# Mutating a nanobody against acyl-CoA thioesterase

The starting design is a 120-residue nanobody directed at an acyl-CoA thioesterase. All structures and binding outcomes here are computed, and none comes from an assay.

Target sequence: MEFRTRKLIKPEDLNAGHTLFGGQLLKWIDEEAAIYAMCQLNNRRVTTKFMSEINFISPARLGDVVEIGIETTKIGITSITFKCEARVKDSEKAIIQIDEIVFVNLNENGVPTPHKKNKL

Starting nanobody: QVKLQQSGGGLVQPGGSLRLSCAASESFTGNYIIGWYRQAPGNQRELVATIANNGATEYADSVKGRFTISRDNAKNTVYLQMNNLEPGDTAVYYCNLEKIPTLSRVEDYWGQGTQVTVSS

Predicted structure:
Amino acid sequence: MEFRTRKLIKPEDLNAGHTLFGGQLLKWIDEEAAIYAMCQLNNRRVTTKFMSEINFISPARLGDVVEIGIETTKIGITSITFKCEARVKDSEKAIIQIDEIVFVNLNENGVPTPHKKNKL
Amino acid sequence: QVKLQQSGGGLVQPGGSLRLSCAASESFTGNYIIGWYRQAPGNQRELVATIANNGATEYADSVKGRFTISRDNAKNTVYLQMNNLEPGDTAVYYCNLEKIPTLSRVEDYWGQGTQVTVSS
Repeated sequence: MEFRTRKLIKPEDLNAGHTLFGGQLLKWIDEEAAIYAMCQLNNRRVTTKFMSEINFISPARLGDVVEIGIETTKIGITSITFKCEARVKDSEKAIIQIDEIVFVNLNENGVPTPHKKNKL
Repeated sequence: QVKLQQSGGGLVQPGGSLRLSCAASESFTGNYIIGWYRQAPGNQRELVATIANNGATEYADSVKGRFTISRDNAKNTVYLQMNNLEPGDTAVYYCNLEKIPTLSRVEDYWGQGTQVTVSS
């Protein structure tokens, strides 16, 4: 798994308890996974259909650098599935792990359509 | 669990024809797509034809005009008619049924594979 995206944790990213807001982290993960899906499928028309087994492991705090890693685990006819981890860059402590994020390839009319990515 | 039982295949001379069958253990329901893949030794699995639940079909460029995918809903069976076979069509052929994700992880099912050999 390669960690290609980095986010510096700023005051506006924190919850009331002074740790990284889980909703902000999930937003970054969905955006990064969508970009990764667009690149892998060579199509901007993708949509997130499912996320499973979200495990919040440890907090991130102000000034931490969070890196996000995404790895393809399954390639379907119309779909692509990733696993994801976000971790603190320096310590490599996991913040969150998501076992499955599913994207579906869409045509011009927003209908699921076969992509050309070969199976693993 | 849907089980896919394949039949057909075998040895044929160049220019010959074969029909592959893929029988499902239960009726196809919901939003799905069925595909035929092939894998020659040393190559990745390649999608060759798909048929959606609404009857829409798509073909790989390498097989257009020679291969036809069809479905018999009464028999829960999908067929691949392969005409004008070439040595480059030699591979193990797999059927795959993908339930297009709506509110769950990707569910897909594979047939056991069928050898097609095209040689003089």

Residues are numbered sequentially along each chain, with no antibody numbering scheme.

The nanobody lies across several target strands and neighbouring loops. In its CDR3, E98 meets the target's G76–S79 segment, R105 reaches F50, E53 and E100, and D108 pairs with K74 and K119. CDR1 and the framework help cover target I77, while CDR2 rests against target P114. Each mutant is made from the best design so far, the incumbent, and compared with it.

## E98R

Binder E98 lies against target G76 and I77, hydrogen bonding to the backbone of I77 and T78 and to the T78 and S79 side chains. With arginine here, the predicted association is far weaker than the incumbent's. The mutant has no reliable placement on the target. A long, positive hydrogen bond donor probably cannot replace an acceptor among these backbone and hydroxyl groups.

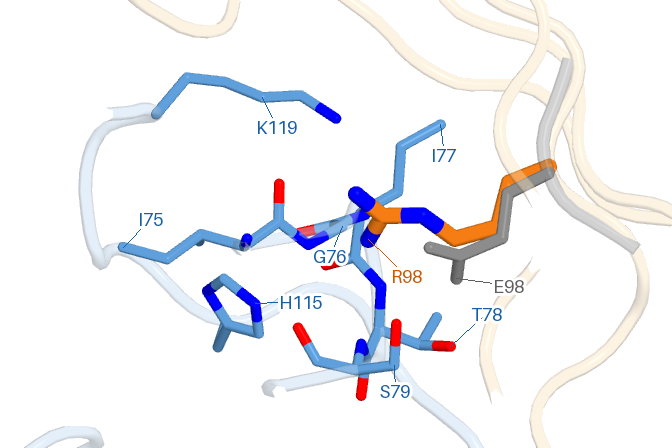
E98R overlaid on the earlier pose near target I77, T78 and S79, with the old side chain gray, the new one orange and target residues blue. Each close-up shows one of several predicted models, with close polar atoms joined by dashes; the description keeps to bonds found in a majority of the models.

## E98Q

Glutamine keeps the shape of binder E98 beside target G76–S79 but removes its charge. This mutant is predicted to be a much weaker binder than the incumbent. Its position on the target is uncertain, suggesting that shape is insufficient and the site needs the carboxylate.

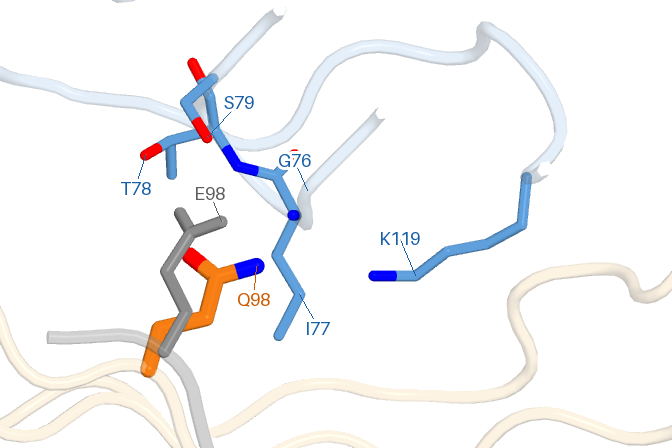
E98Q overlaid on the earlier pose beside target G76–S79.

## R105S

Binder R105 rests on target F50 and E100 and forms salt bridges with E53 and E100. Predicted affinity with serine improves on the incumbent, so R105S is carried forward.

S105 keeps the F50 contact and hydrogen bonds to target E100. Its own salt bridges are gone, as is the one from binder D108 to target K74, but the backbone of binder P101, T102 and S104 now hydrogen bonds to target K49. The smaller residue may let CDR3 settle against the strand.

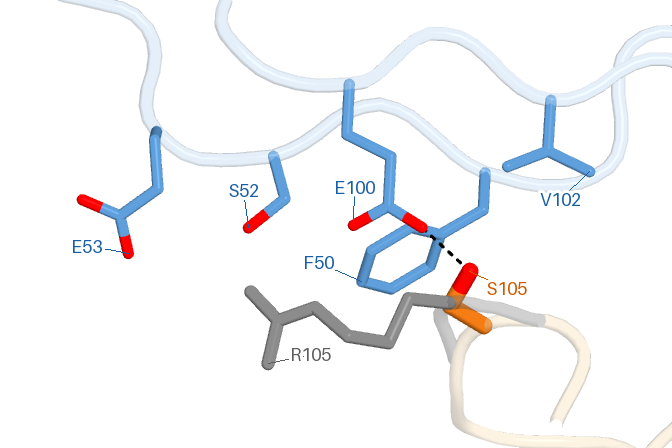
R105S with target F50, E53 and E100.

## S104F

Binder S104 holds target K49 through a backbone hydrogen bond. With phenylalanine, predicted binding is sharply down. No dependable pose emerges, perhaps because the ring cannot fit where the loop runs close to the target.

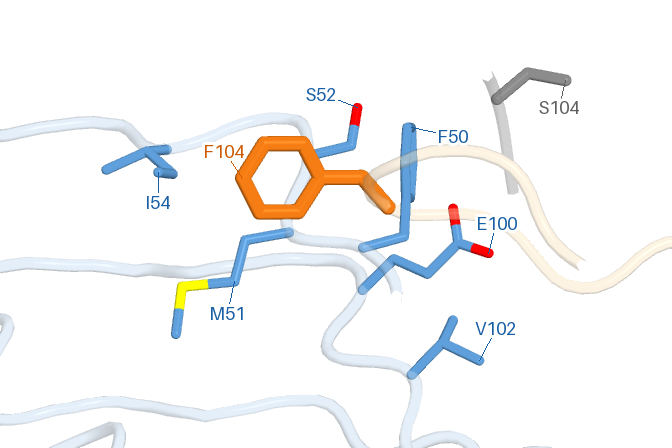
S104F overlaid on the earlier pose near target F50, M51 and S52.

## E58F

In CDR2, binder E58 hydrogen bonds to target T113 and leans on P114. The E58F mutant shows essentially unchanged predicted binding, and the incumbent stays. F58 keeps the P114 contact without the hydrogen bond, while binder T50 leaves P114 and binder N96 meets target I77. A ring against proline may compensate for the lost polar contact.

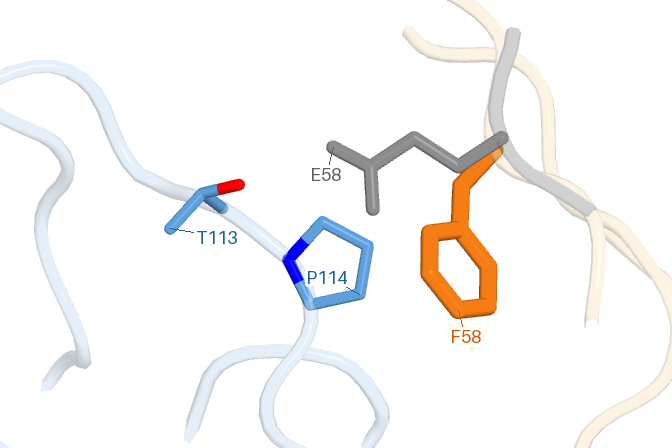
E58F with target T113 and P114.

## N31I

Binder N31, in CDR1, has no steady contact with the target. Built from the incumbent, the isoleucine mutant is predicted to be the stronger binder, and it takes over.

I31 only grazes target P112. Binder E98 adds close contact with target T78, and binder I33 loses P114. A nonpolar residue may suit the edge of this proline-rich loop, but the contacts do not clearly explain the gain.

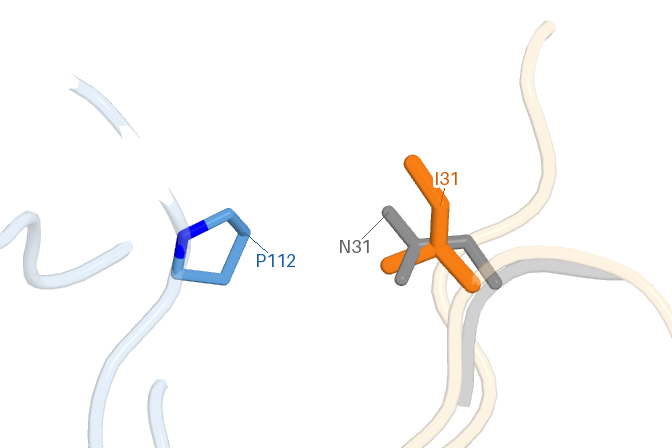
N31I with target P112.

## V106Y

Binder V106 sits against target S79 and V102. With tyrosine, the modelled association is far weaker than the incumbent's. The mutant finds no convincing pose, so a space that accepts valine is probably too tight for an aromatic ring.

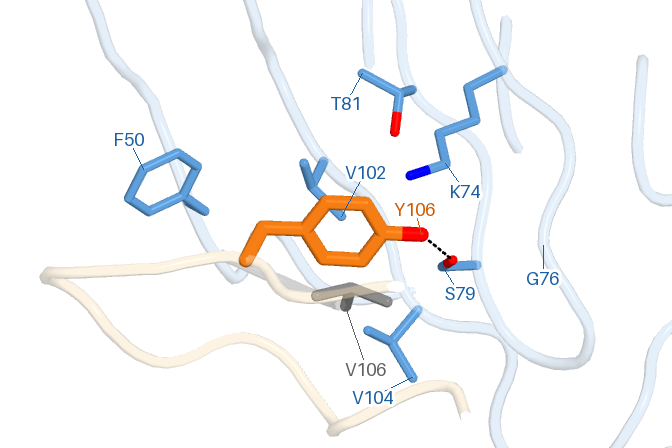
V106Y near target F50, S79 and V102.

## D108N

Binder D108 forms a salt bridge with target K119. The neutral mutant is predicted to bind about as well as the incumbent, which stays. N108 has no lasting contact. Binder Y37 and W110 leave K119, and E98 loses its packing with target T78, while binder L47 gains target N118 and L120. The salt bridge appears dispensable, perhaps because contacts at this edge can rearrange.

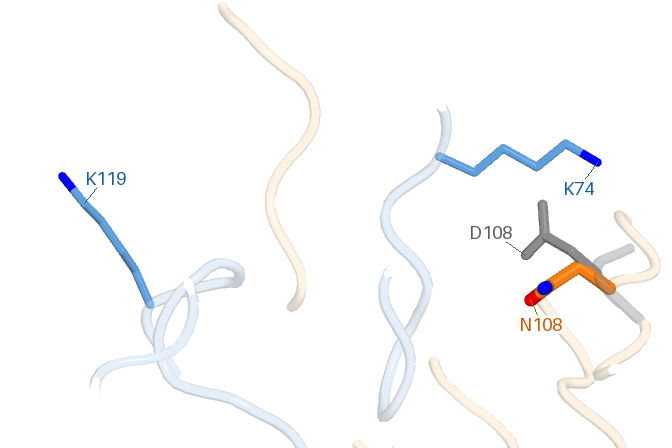
D108N with target K74 and K119.

## I34S

Binder I34 only brushes target I77. Predicted affinity with serine declines from the incumbent. S34 remains equally peripheral, binder N96 gains contact with I77, and the bond from binder E58 to target T113 disappears. These shifts explain little, though isoleucine may support the nanobody's own hydrophobic core.

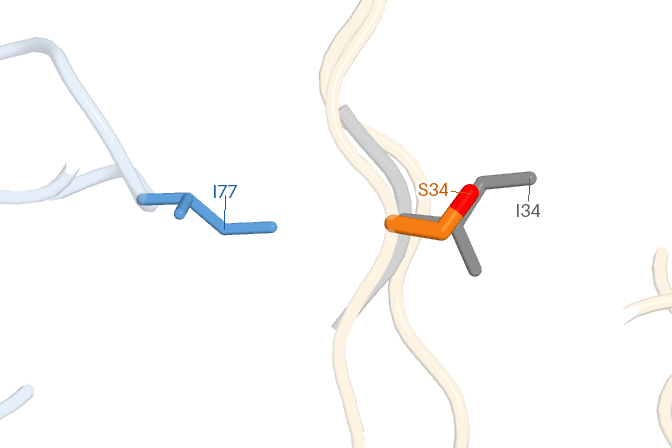
I34S with target I77.

## S105F

Binder S105 touches target F50 and hydrogen bonds to target E100. With phenylalanine, computed binding drops steeply. F105 still meets F50 but cannot make the hydrogen bond. Binder I33 regains target P114, while binder Y37, E58 and E98 lose interactions with target K119, T113 and T78, respectively. The ring probably both displaces the loop and leaves the target's carboxylate without a partner.

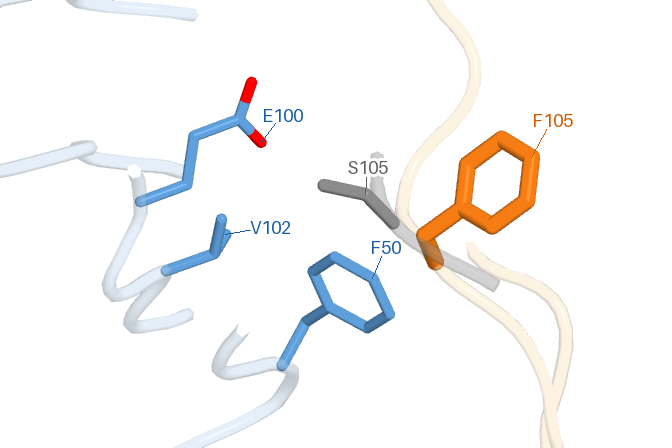
S105F with target F50, E100 and V102.

## N96W

Binder N96 makes only glancing contact with target I77 and K119. The N96W mutant shows much poorer predicted binding. It cannot be placed reliably, which suggests that light contact here does not mean room for tryptophan.

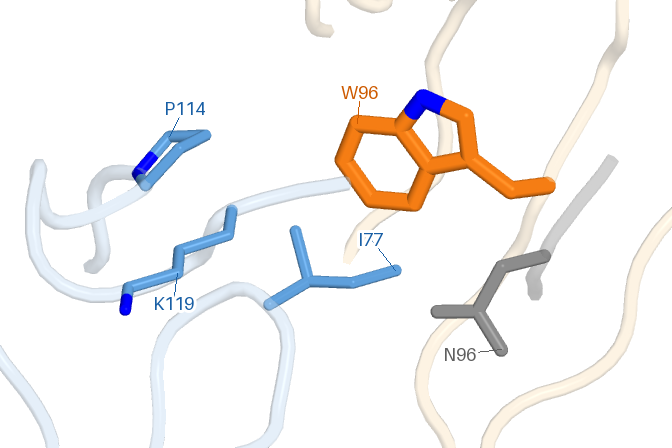
N96W near target I77, P114 and K119.

## E58Y

Tyrosine now replaces binder E58, the partner of target T113 and P114. This mutant is predicted to be neither stronger nor weaker than the incumbent, and is not kept. Y58 retains P114 but not the T113 bond. Binder T50 gains target I77, and binder N96 hydrogen bonds to target K119. As with phenylalanine, covering the proline seems sufficient.

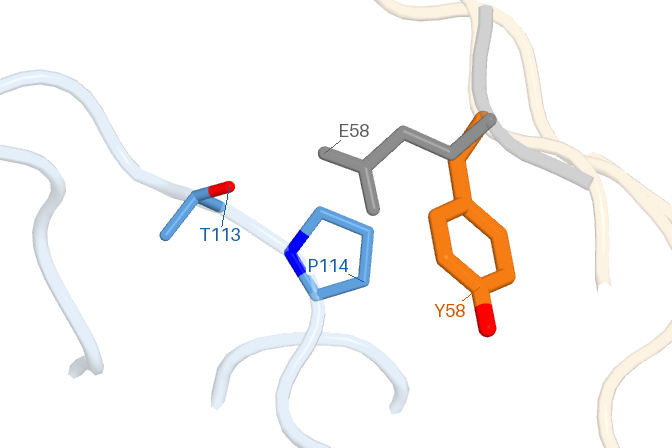
E58Y with target T113 and P114.

## E98S

Binder E98 nestles against target G76, I77 and T78, with hydrogen bonds extending to S79. With serine, the predicted association is far weaker than the incumbent's. No trustworthy pose remains. Serine is polar, but presumably lacks both the reach and the charge this site needs.

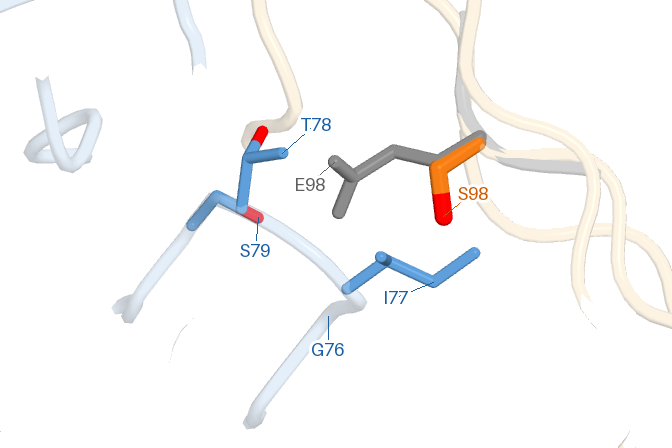
E98S overlaid on the earlier pose beside target G76–S79.

## T50I

Binder T50, in CDR2, rests against target P114. The isoleucine mutant is predicted to be a weaker binder than the incumbent.

I50 touches target I77 as well as P114, and binder I31 and L47 gain target P112 and N118, respectively. However, binder E58 loses both T113 and P114, and binder Y37 leaves target K119. The extra bulk may win contact at its neighbours' expense.

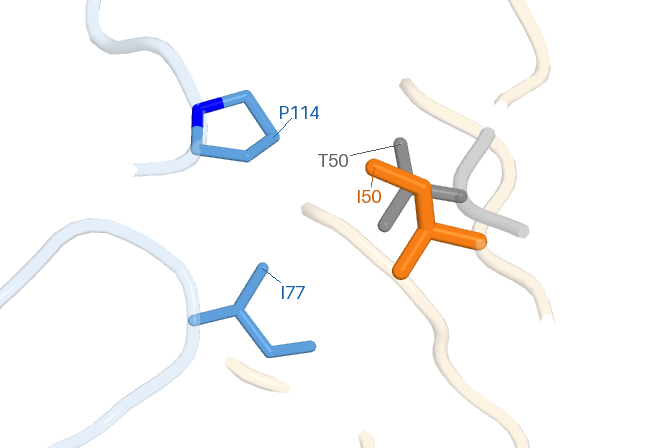
T50I with target I77 and P114.

## T50L

Leucine is tried next in place of binder T50, beside target P114. Predicted affinity falls far below the incumbent's. The mutant's placement is uncertain. Both larger residues may crowd the site, with leucine also giving up the beta branching that threonine and isoleucine share.

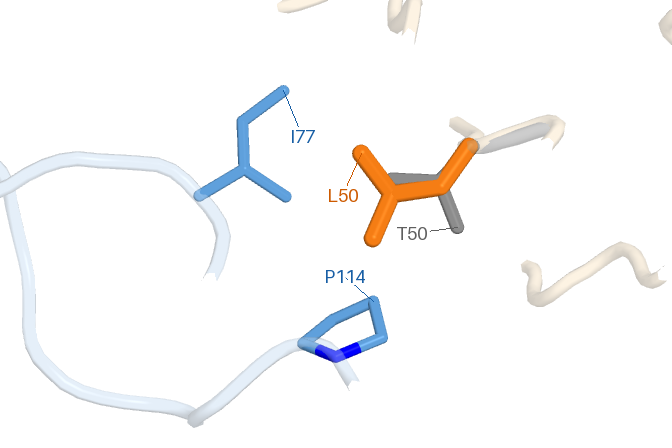
T50L overlaid on the earlier pose near target I77 and P114.

## S105V

Valine replaces binder S105, which contacts target F50 and hydrogen bonds to E100. Predicted binding is far down. V105 touches both residues without a hydrogen bond. Binder S104 loses its backbone bond to target K49, and E98 its packing with target T78. Taken with arginine and phenylalanine, this suggests that the position should be both small and polar.

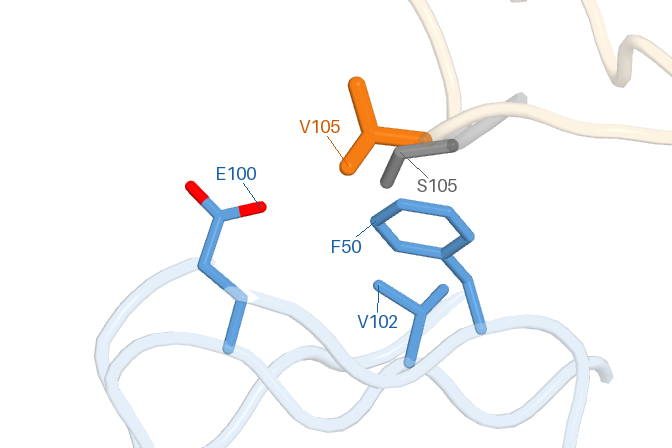
S105V with target F50, E100 and V102.

## S104G

Glycine removes the side chain of binder S104, whose backbone bonds to target K49. The mutant shows better predicted binding and becomes the incumbent. G104 keeps that bond, and no new contact accounts for the gain. Glycine may relieve crowding or allow a more favorable turn, consistent with the poor result for phenylalanine.

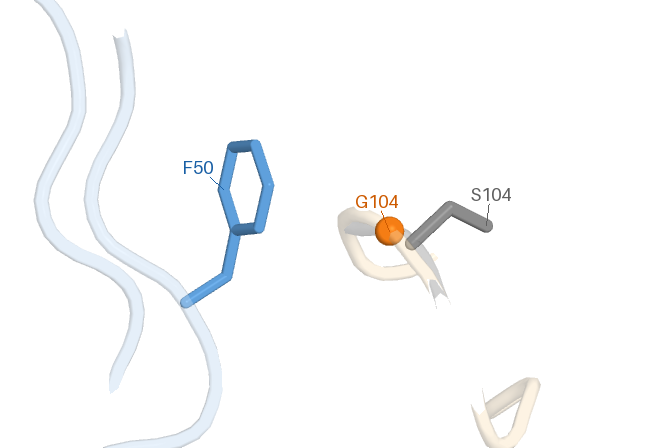
S104G with target F50.

## E98Q with G104 in place

Glutamine again replaces binder E98, which still hydrogen bonds to target I77, T78 and S79. Built from the new incumbent, the mutant is predicted to be much the weaker binder. Once more it has no reliable pose, so the changes at positions 31, 104 and 105 apparently do not relieve the need for the carboxylate.

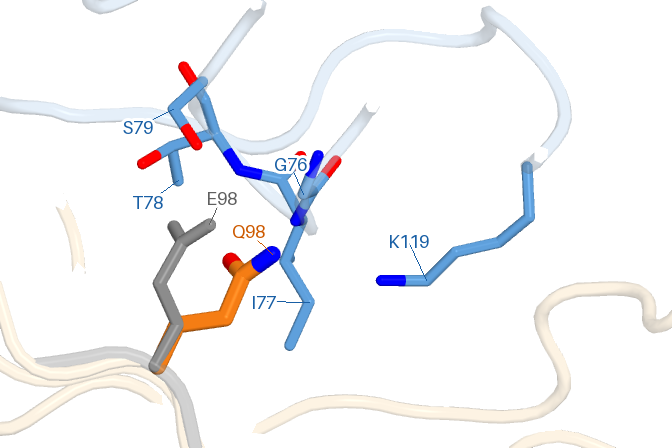
E98Q overlaid on the earlier pose beside target G76–S79 and K119.

## G104A

Alanine adds a methyl group to binder G104, whose backbone bonds to target K49. The modelled association is weaker than the incumbent's, so glycine stays. A104 keeps the bond, leaving the contacts uninformative. Since glycine also outperforms serine, any side chain here may cost space or backbone freedom.

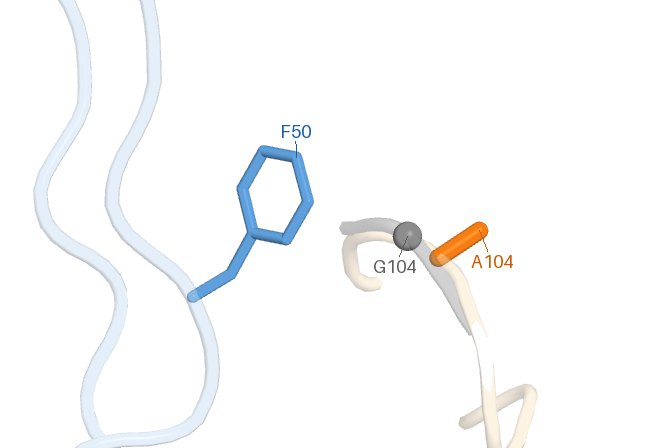
G104A with target F50.

## The resulting design

The best design carries R105S, N31I and S104G. It is predicted to bind far better than the starting nanobody, and its modelled interface is well defined.

Final nanobody: QVKLQQSGGGLVQPGGSLRLSCAASESFTGIYIIGWYRQAPGNQRELVATIANNGATEYADSVKGRFTISRDNAKNTVYLQMNNLEPGDTAVYYCNLEKIPTLGSVEDYWGQGTQVTVSS

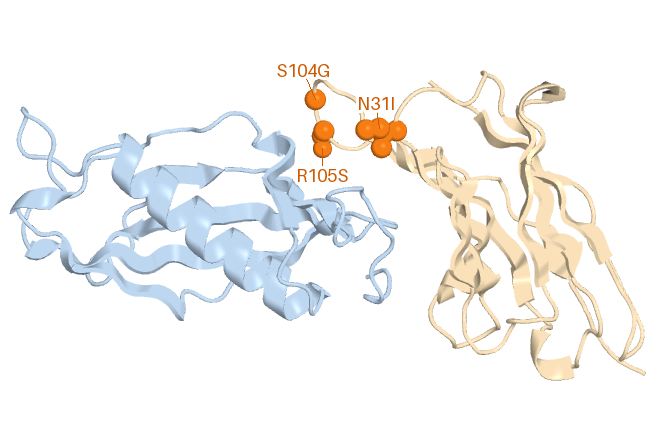
The final complex, with the target pale blue, the binder pale orange and side chains that differ from the start as orange spheres.

## What this target wants

The predictions favor glutamate at binder position 98, anchored in the target's G76–S79 segment. Arginine, glutamine and serine are all poor substitutes. They also favor a compact CDR3 whose backbone can bond to target K49, with glycine at 104, serine at 105 facing target F50 and E100, and valine at 106 against target S79 and V102.

Around these positions, binder I33 and Y37 cover target I77, binder I100 meets target K49 and P112, and binder Y37 and W110 flank target K119, although these residues are untested by mutation. Isoleucine is preferred over asparagine at binder position 31 and over serine at 34, and threonine over larger aliphatic residues at 50. Position 58 tolerates aromatic rings, and 108 tolerates losing its charge.

The predictions argue against large aromatics at binder positions 96, 104, 105 and 106, and against a nonpolar residue at 105. At this site, a close-fitting backbone and well-placed polar groups appear to count for more than added bulk or extra salt bridges.